# Side-chain swaps in a minibinder against a cyanobacterial ribonuclease H

The target is a ribonuclease HI family protein from Oscillatoriales: MHVTIYSDGASRKNPGPAGAGAVLVDEEGNVLEELAKYLGIATNNQAEYQGAILGLEKALEMGVKRVKLRADSQLMIRQIRGEYRVKNPALKPLYDRVMMLLSRFEGYDPPEHIRREQNREADAQANRAIDEYERDRQEAS

The starting design is a 64-residue minibinder: MRIEIVEDTEKYREVLETFKSKKDFYAYIKEHVGHKELRKEMRDAIKNGKNFDDDGLVVYLYEN

Predicted starting complex, target first:
């Protein structure tokens, strides 16, 4: 089974309340999973990486054999492709985790940068994670 | 003079690195930008006094 993972991260400040989102799509265009995870306080770049991790972990759990990661962070995509070095110590463990997860598949296509307009569903999941957390917190106070 | 490598997207802006000279910038990209074509484009733009935009991964040149 070959799955495309659309991932995104959002932070309401940089750093601030953050969310990770991922959408897994099969070769026929069917949505297999829509994933959202509240991250606490994080930067935009940390959230982007967490979105990729969220999607990759789910794909492995599902027994997916081959993946293609798509995201709208050019920095992250360049870093995962080995085209830009990861210097930030806060990102290095996240980068290492992505590379470890990718190595567990039978194969993967080169990660691809896509425009924000092509990543709306993953963006919506990342924002939903934050919105639901903020709503629950306001109701509890 | 100042050169900045910046994530400058519609969603956010984050300065990644700052340099006070072209020489320091060239040394940095030689070490940290492994993709030869991307590195050449960054170098050529700055050499010619221009900014470079790699779809939200941007190099800004500020001259005195």
């Amino acid at each position: 089974m070959h799955v495309t993972i659309y991932s995104d991260g959002a932070s309401r400040k940089n750093p601030g309340p953050a969310g990770a989102g991922a959408v897994l799509v099969d070769e026929e265009g069917n949505v297999l999973e829509e994933l959202a995870k509240y991250l606490g306080i994080a930067t935009n770049n940390q959230a982007e990486y967490q979105g990729a991790i969220l999607g990759l972990e789910k794909a492995l759990e599902m027994g997916v054999k081959r993946v293609k990661l798509r995201a709208d962070s050019q920095l992250m995509i360049r870093q995962i492709r080995g085209e830009y070095r990861v210097k930030n110590p806060a990102l290095k463990p996240l980068y290492d985790r992505v590379m470890m997860l990718l190595s567990r598949f039978e194969g993967y296509d080169p990660p691809e940068h896509i425009r924000r307009e092509q990543n709306r569903e993953a963006d919506a999941q990342a924002n939903r994670a934050i919105d639901e957390y903020e709503r629950d917190r306001q109701e509890a106070s | 003079m100042r050169i900045e490598i910046v994530e400058d997207t519609e969603k956010y802006r984050e300065v990644l690195e700052t340099f006070k000279s072209k020489k320091d910038f060239y040394a940095y990209i030689k070490e940290h930008v492994g993709h030869k074509e991307l590195r050449k484009e960054m170098r050529d733009a700055i050499k010619n006094g221009k900014n470079f935009d790699d779809d939200g991964l941007v190099v800004y040149l500020y001259e005195n």

The site is largely polar. At one end, the binder's Lys11 forms salt bridges with the target's Asp8, Glu48 and Asp72. Nearby binder strands meet the target's Asn45 and a helix carrying Gln74, Leu75 and Arg78, while binder residues 31 to 35 follow the target loop containing Glu83, Tyr84 and Arg85.

All structures and binding effects here are computed, and however believable they look, none has been measured. Each variant is compared with the parent, the best design up to that point.

## His35Asn

The binder's His35 sits in a loop, resting against the target's Glu83. Can a smaller polar residue do the same job?

Predicted binding is reduced. Asn35 still touches Glu83, so the contacts offer little explanation, though an amide may cover that side chain less well than a ring does.

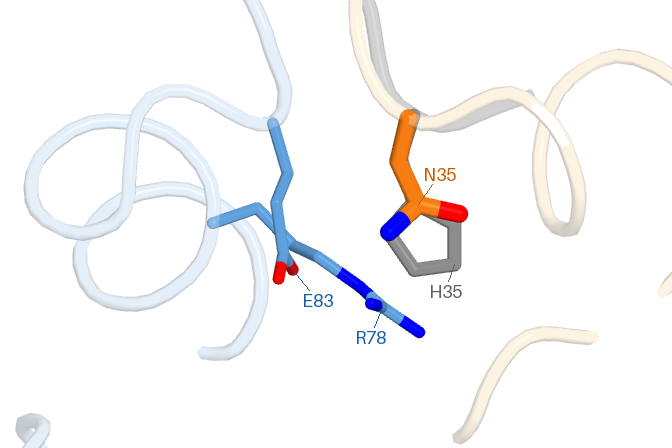
His35Asn near the target's Arg78 and Glu83, with the old side chain in gray, the new one in orange and target residues in blue. In every panel, a dashed line is a polar contact in that particular model; the text follows the consensus of the predictions, so the two can differ.

## Lys47Leu

Lys47, in the binder's second helix, has no lasting contact with the target. What happens when it becomes leucine?

The variant comes out behind in the prediction. Leu47 makes no lasting contact either, so any cost is probably indirect, perhaps through the binder's fold or overall charge.

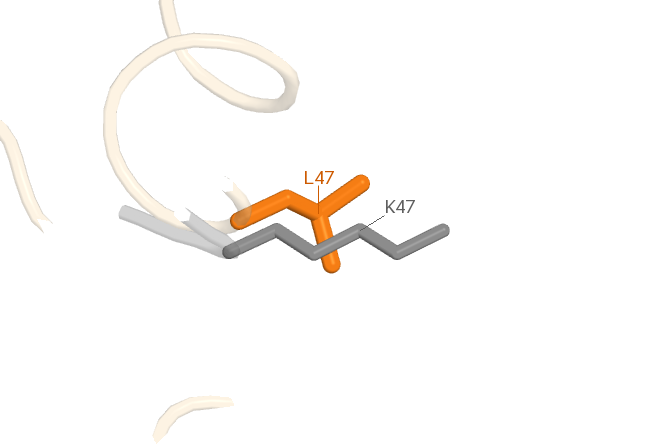
Lys47Leu, with no target residue near enough to show.

## Asp54Trp

Asp54, on the binder's third strand, lies against the target's Gln74, hydrogen-bonds to it through both backbone and side chain, and forms a salt bridge with the target's Arg78. How does tryptophan fare here?

It is computed to be strongly unfavorable, and the binder can no longer be placed reliably. The swap removes the charge and adds a bulky ring, either of which could disrupt this polar cluster.

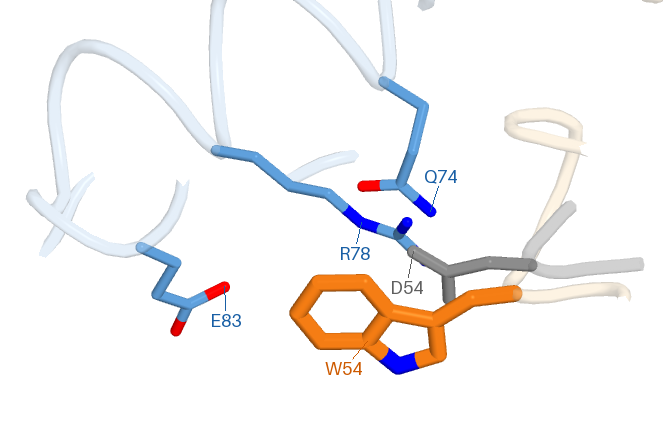
Asp54Trp beside the target's Gln74, Arg78 and Glu83.

## Glu7Asn

On the binder's first strand, Glu7 hydrogen-bonds to the target's Asn45 and leans on its Leu75. Will a shorter, neutral side chain serve?

This is a much poorer predicted binder. Asn7 keeps both contacts, although the binder's Glu14 loses its hydrogen bond to the target's Asn14. That may reflect a shift in the neighboring strand, but it hardly accounts for so large a drop.

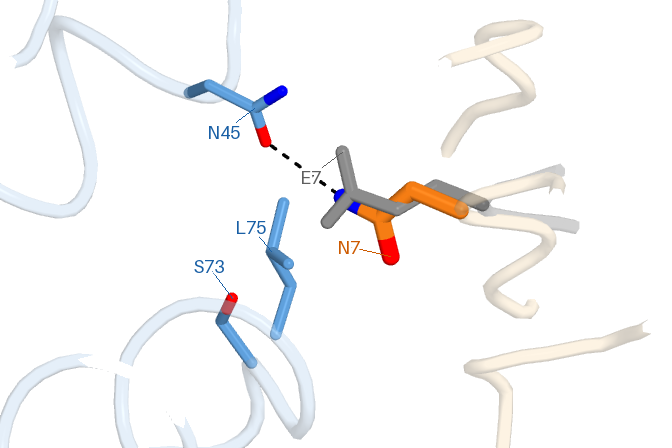
Glu7Asn with the target's Asn45, Ser73 and Leu75.

## Glu10His

The binder's loop residue Glu10 lies close to a like charge, the target's Glu117. Does histidine change the picture?

Predicted binding is essentially unchanged, and the parent stays. His10 only grazes the target's Arg116, while the binder's Glu7 gains a hydrogen bond to the target's Ser73. The apparent repulsion may cost little, as often happens when charges are exposed to water.

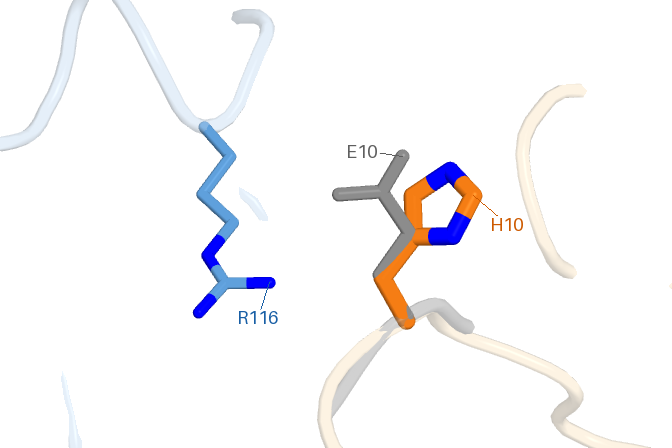
Glu10His next to the target's Arg116.

## Leu57Met

Leu57, on the binder's fourth strand, sits against the target's Tyr84. What does the longer, unbranched methionine do?

It comes out far behind in the prediction. Met57 reaches the target's Gln74 and Leu75 as well as Tyr84, so touching more residues is no guarantee of a better fit. Leucine's compact, less flexible shape may suit this space better.

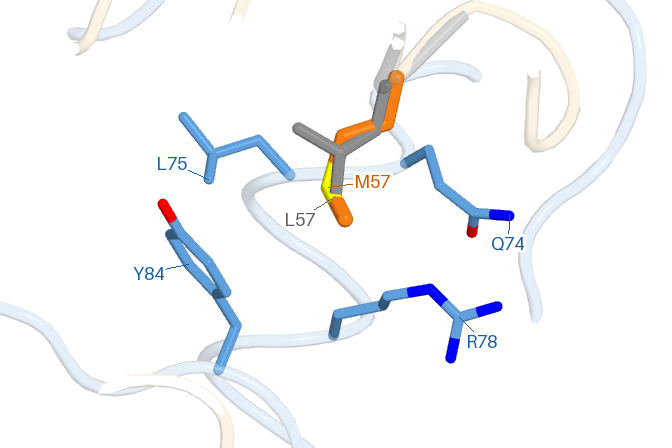
Leu57Met among the target's Gln74, Leu75, Arg78 and Tyr84.

## Asp54Leu

Leucine is branched like aspartate, but nonpolar. Can it stand in for the binder's Asp54 against the target's Gln74 and Arg78?

Predicted binding is sharply reduced. Leu54 still rests on Gln74 and keeps the backbone hydrogen bond, but the side-chain hydrogen bond and salt bridge are gone. The binder's Leu38 also loses touch with Arg78. A similar shape seems insufficient without the carboxylate.

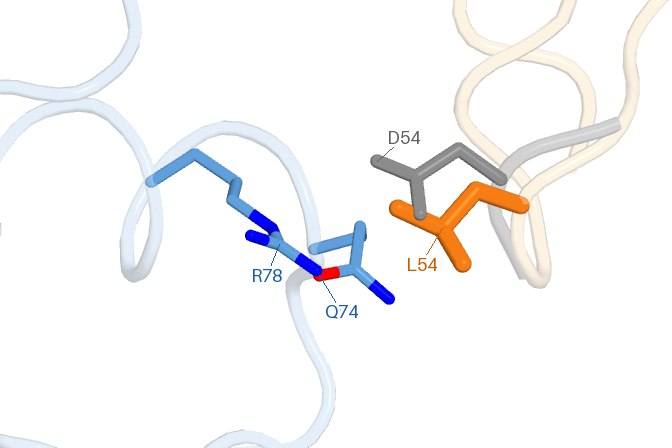
Asp54Leu facing the target's Gln74 and Arg78.

## Leu16Trp

Leu16, on the binder's second strand, makes a hydrophobic contact with the target's Leu75. How does a larger hydrophobic residue compare?

The variant is a far poorer predicted binder, with no dependable docked arrangement. The likely reason is that the rigid indole ring needs more room than this spot offers.

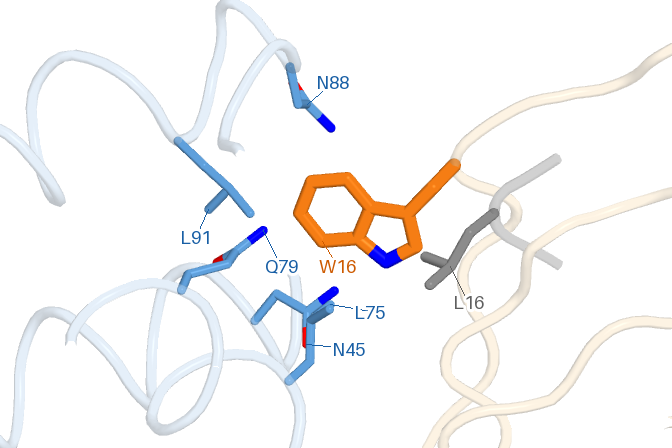
Leu16Trp with the target's Asn45, Leu75, Gln79, Asn88 and Leu91.

## His32Lys

In the binder's first helix, His32 lies along the target's Arg85, and their backbones share a hydrogen bond. What does lysine bring?

The swap is computed to be highly unfavorable, and the binder's position becomes uncertain. Lysine gives up a flat ring and puts positive charge near the target's Arg85 and Lys87, so both poorer packing and repulsion are plausible.

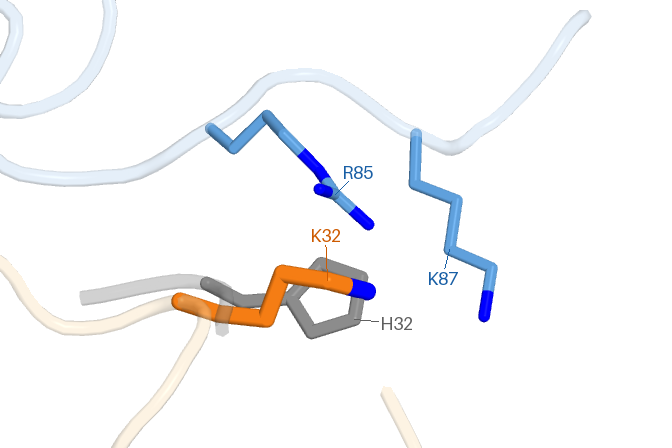
His32Lys near the target's Arg85 and Lys87.

## Asp54Glu

The binder's Asp54 hydrogen-bonds to the target's Gln74 and pairs with its Arg78. What if the acid is one carbon longer?

Predicted binding is reduced, though less than with tryptophan or leucine. Glu54 keeps the salt bridge and still touches Gln74, but no longer hydrogen-bonds to it. Charge appears to do part of the work, with aspartate's shorter reach providing better geometry.

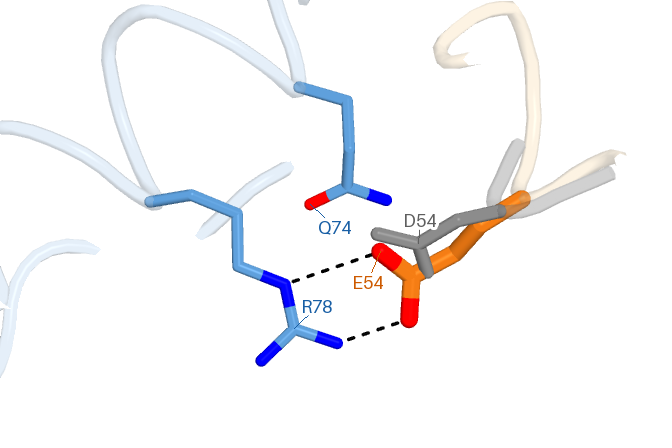
Asp54Glu alongside the target's Gln74 and Arg78.

## Glu7Asp + Glu14Ala + Tyr28His + Asp55Gln

In the parent, Glu7 meets the target's Asn45 and Leu75, and Glu14 hydrogen-bonds to the target's Asn14. The binder's Tyr28, in the first helix, brushes the target's Tyr84 and Lys87, while its loop residue Asp55 rests on the target's His113. What do these swaps do together?

The variant falls far behind in the prediction and yields no trustworthy complex. Alanine cannot make Glu14's side-chain hydrogen bond, but no single swap can be blamed.

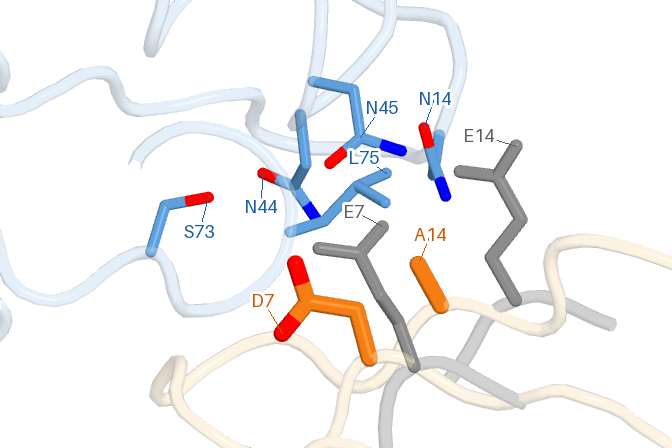
Glu7Asp and Glu14Ala with the target's Asn14, Asn44, Asn45, Ser73 and Leu75.

## Ile5Leu

Ile5, on the binder's first strand, makes only glancing contact with the target's Tyr84. Does its isomer behave differently?

The result is a poorer predicted binder, even though Leu5 settles more fully against Tyr84. Isoleucine branches at the beta carbon, which suits strands, so the cost may lie within the binder.

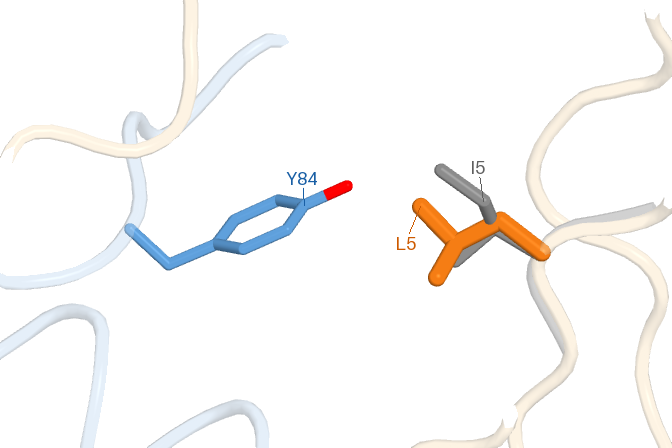
Ile5Leu beside the target's Tyr84.

## Glu7Ser + Tyr28Asp + Asp55Lys + Glu63Asn

The binder's Glu7 contacts the target's Asn45 and Leu75, its Tyr28 skims the target's Tyr84 and Lys87, and its Asp55 touches the target's His113. Glu63, near the binder's C terminus, has no regular partner on the target. How does this combination fare?

Predicted binding is improved, and the variant becomes the parent. Ser7 stays on Leu75 but drops the hydrogen bond to Asn45. Lys55 lies against the target's Gln74 as well as His113, while Asp28 and Asn63 make no persistent contact.

Elsewhere, the binder's Ile5 and Leu16 settle against the target's Tyr84, and its Tyr12 against Asn45. The binder also gives up Glu14's hydrogen bond to Asn14, Glu17's salt bridge with Lys87 and Asp54's backbone bond to Gln74. Closer packing may outweigh those losses, but the credit belongs to the swaps as a set.

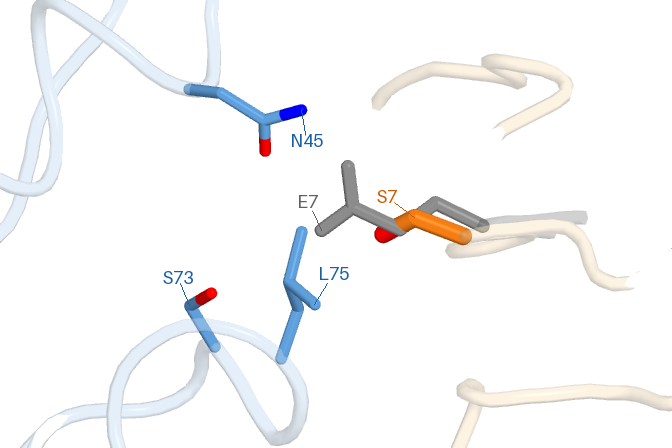
Glu7Ser with the target's Asn45, Ser73 and Leu75.

## Asp54Asn

In this parent, the binder's Asp54 still hydrogen-bonds to the target's Gln74 and forms a salt bridge with its Arg78. Can the matching amide take over?

Asparagine is computed to be very unfavorable, leaving the binding mode unresolved. Since the size hardly changes, this is the clearest sign that the negative charge matters. It also fits glutamate being the least damaging replacement.

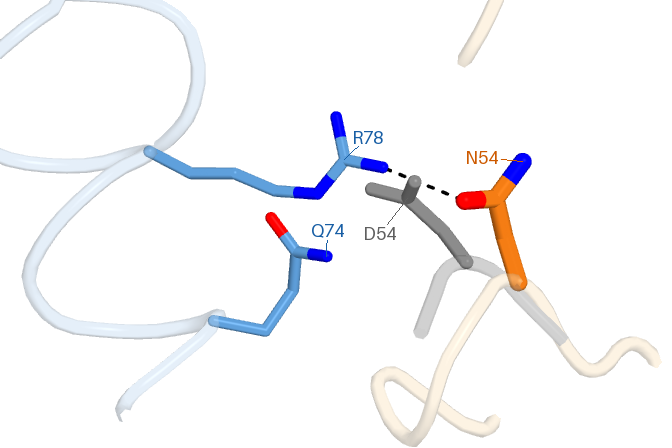
Asp54Asn by the target's Gln74 and Arg78.

## Arg13Phe

Arg13, on the binder's second strand, just brushes the target's Asn14. What is the effect of an aromatic ring here?

The variant comes out behind in the prediction. Phe13 makes the same faint contact, and the binder's Leu16 slips off the target's Tyr84. The ring seems to find no surface to cover, though the cause of the drop is unclear.

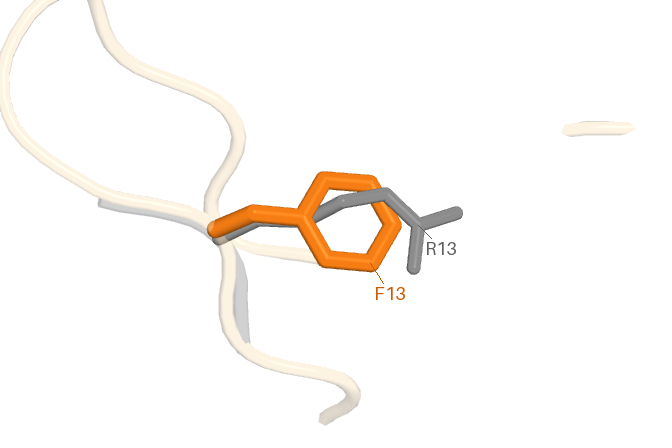
Arg13Phe, shown without target residues because none lies close enough.

## Gly34Leu

The binder's loop residue Gly34 shares a backbone-to-backbone hydrogen bond with the target's Glu83. What happens when it gains a side chain?

This is a better predicted binder, and Leu34 is carried forward. It keeps the backbone bond and adds packing against Glu83. The binder's Glu14 regains its hydrogen bond to the target's Asn14 and its Glu17 again pairs with Lys87, while its Ile5 and Leu16 leave the target's Tyr84. Leucine may help by covering the nonpolar stem of Glu83 and by limiting the loop's flexibility.

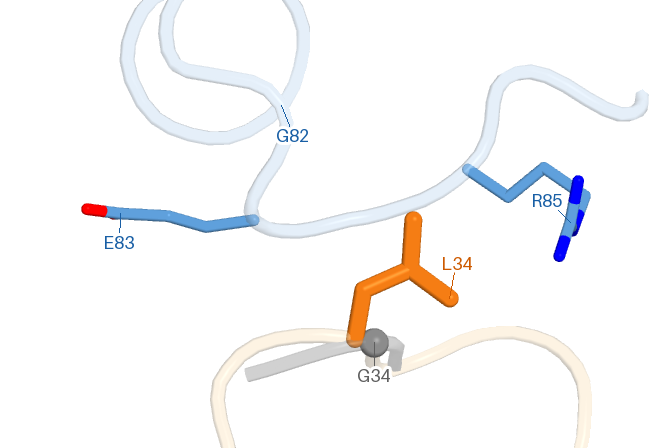
Gly34Leu along the target's Gly82, Glu83 and Arg85.

## Glu14Thr

On the binder's second strand, Glu14 now hydrogen-bonds to the target's Asn14 and Asn45 and lies against the latter. How does the shorter threonine compare?

It comes out ahead in the prediction and joins the parent. Thr14 keeps only the hydrogen bond to Asn14, so extra contacts cannot explain the gain. A beta-branched residue may steady the strand while still offering a hydroxyl to the target.

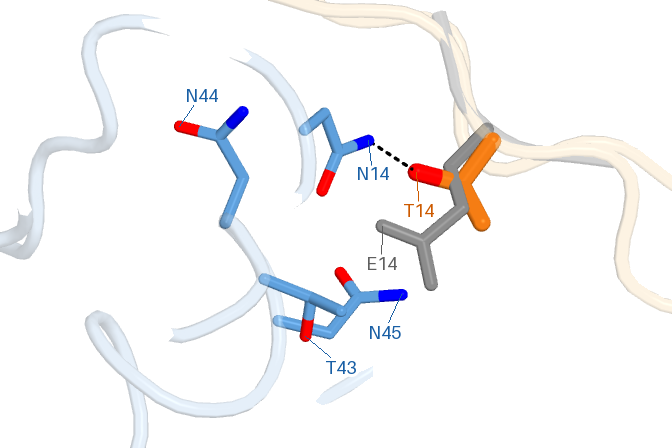
Glu14Thr near the target's Asn14, Thr43, Asn44 and Asn45.

## His35Pro

In the current parent, His35 rests on the target's Glu83 and also shares a backbone hydrogen bond with it. How does proline fit this loop?

Predicted binding is reduced, so histidine stays. Pro35 still touches Glu83, but the hydrogen bond disappears, probably because proline has no backbone NH to donate. As with asparagine, losing the imidazole ring may also count.

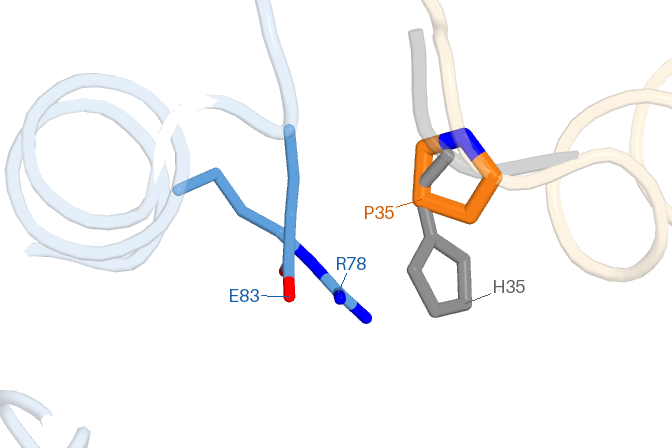
His35Pro near the target's Arg78 and Glu83.

## What this target wants

The best design carries Glu7Ser + Glu14Thr + Tyr28Asp + Gly34Leu + Asp55Lys + Glu63Asn: MRIEIVSDTEKYRTVLETFKSKKDFYADIKEHVLHKELRKEMRDAIKNGKNFDDKGLVVYLYNN

It is a far better predicted binder than the starting design, and its interface is modelled with confidence.

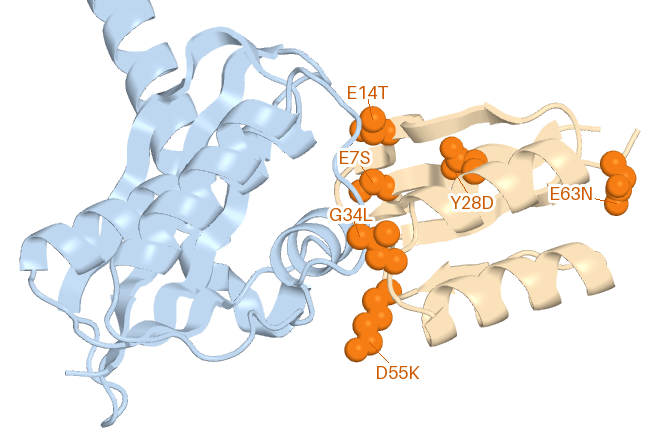
The final complex, with the target in pale blue, the binder in pale orange and side chains that differ from the start as orange spheres.

The predictions favor a short acid at binder position 54, where aspartate serves both the target's Gln74 and Arg78. Along the target's Glu83 to Arg85 loop, they favor backbone hydrogen bonds backed by side-chain packing from the binder's His32, Leu34 and His35. Leucine is preferred at binder position 16, against the target's Leu75, and at 57, against its Tyr84. At binder position 14, a small, strand-friendly threonine suits the target's Asn14.

Other binder contacts persist without having been tested by a swap: Lys11 in the target's acidic cluster, Tyr12 at its Asn44 and Asn45, and Glu17 at its Lys87. The binder's Asp28 also pairs with Lys87 in the final model, but it arrived with Ser7, Lys55 and Asn63, so its own worth is unknown.

The predictions argue against a neutral or longer side chain at binder position 54, tryptophan at 16, methionine at 57, lysine at 32, asparagine at 7, and asparagine or proline at 35. They also discourage adding hydrophobic residues at positions such as 13 and 47, where there is little target surface to cover.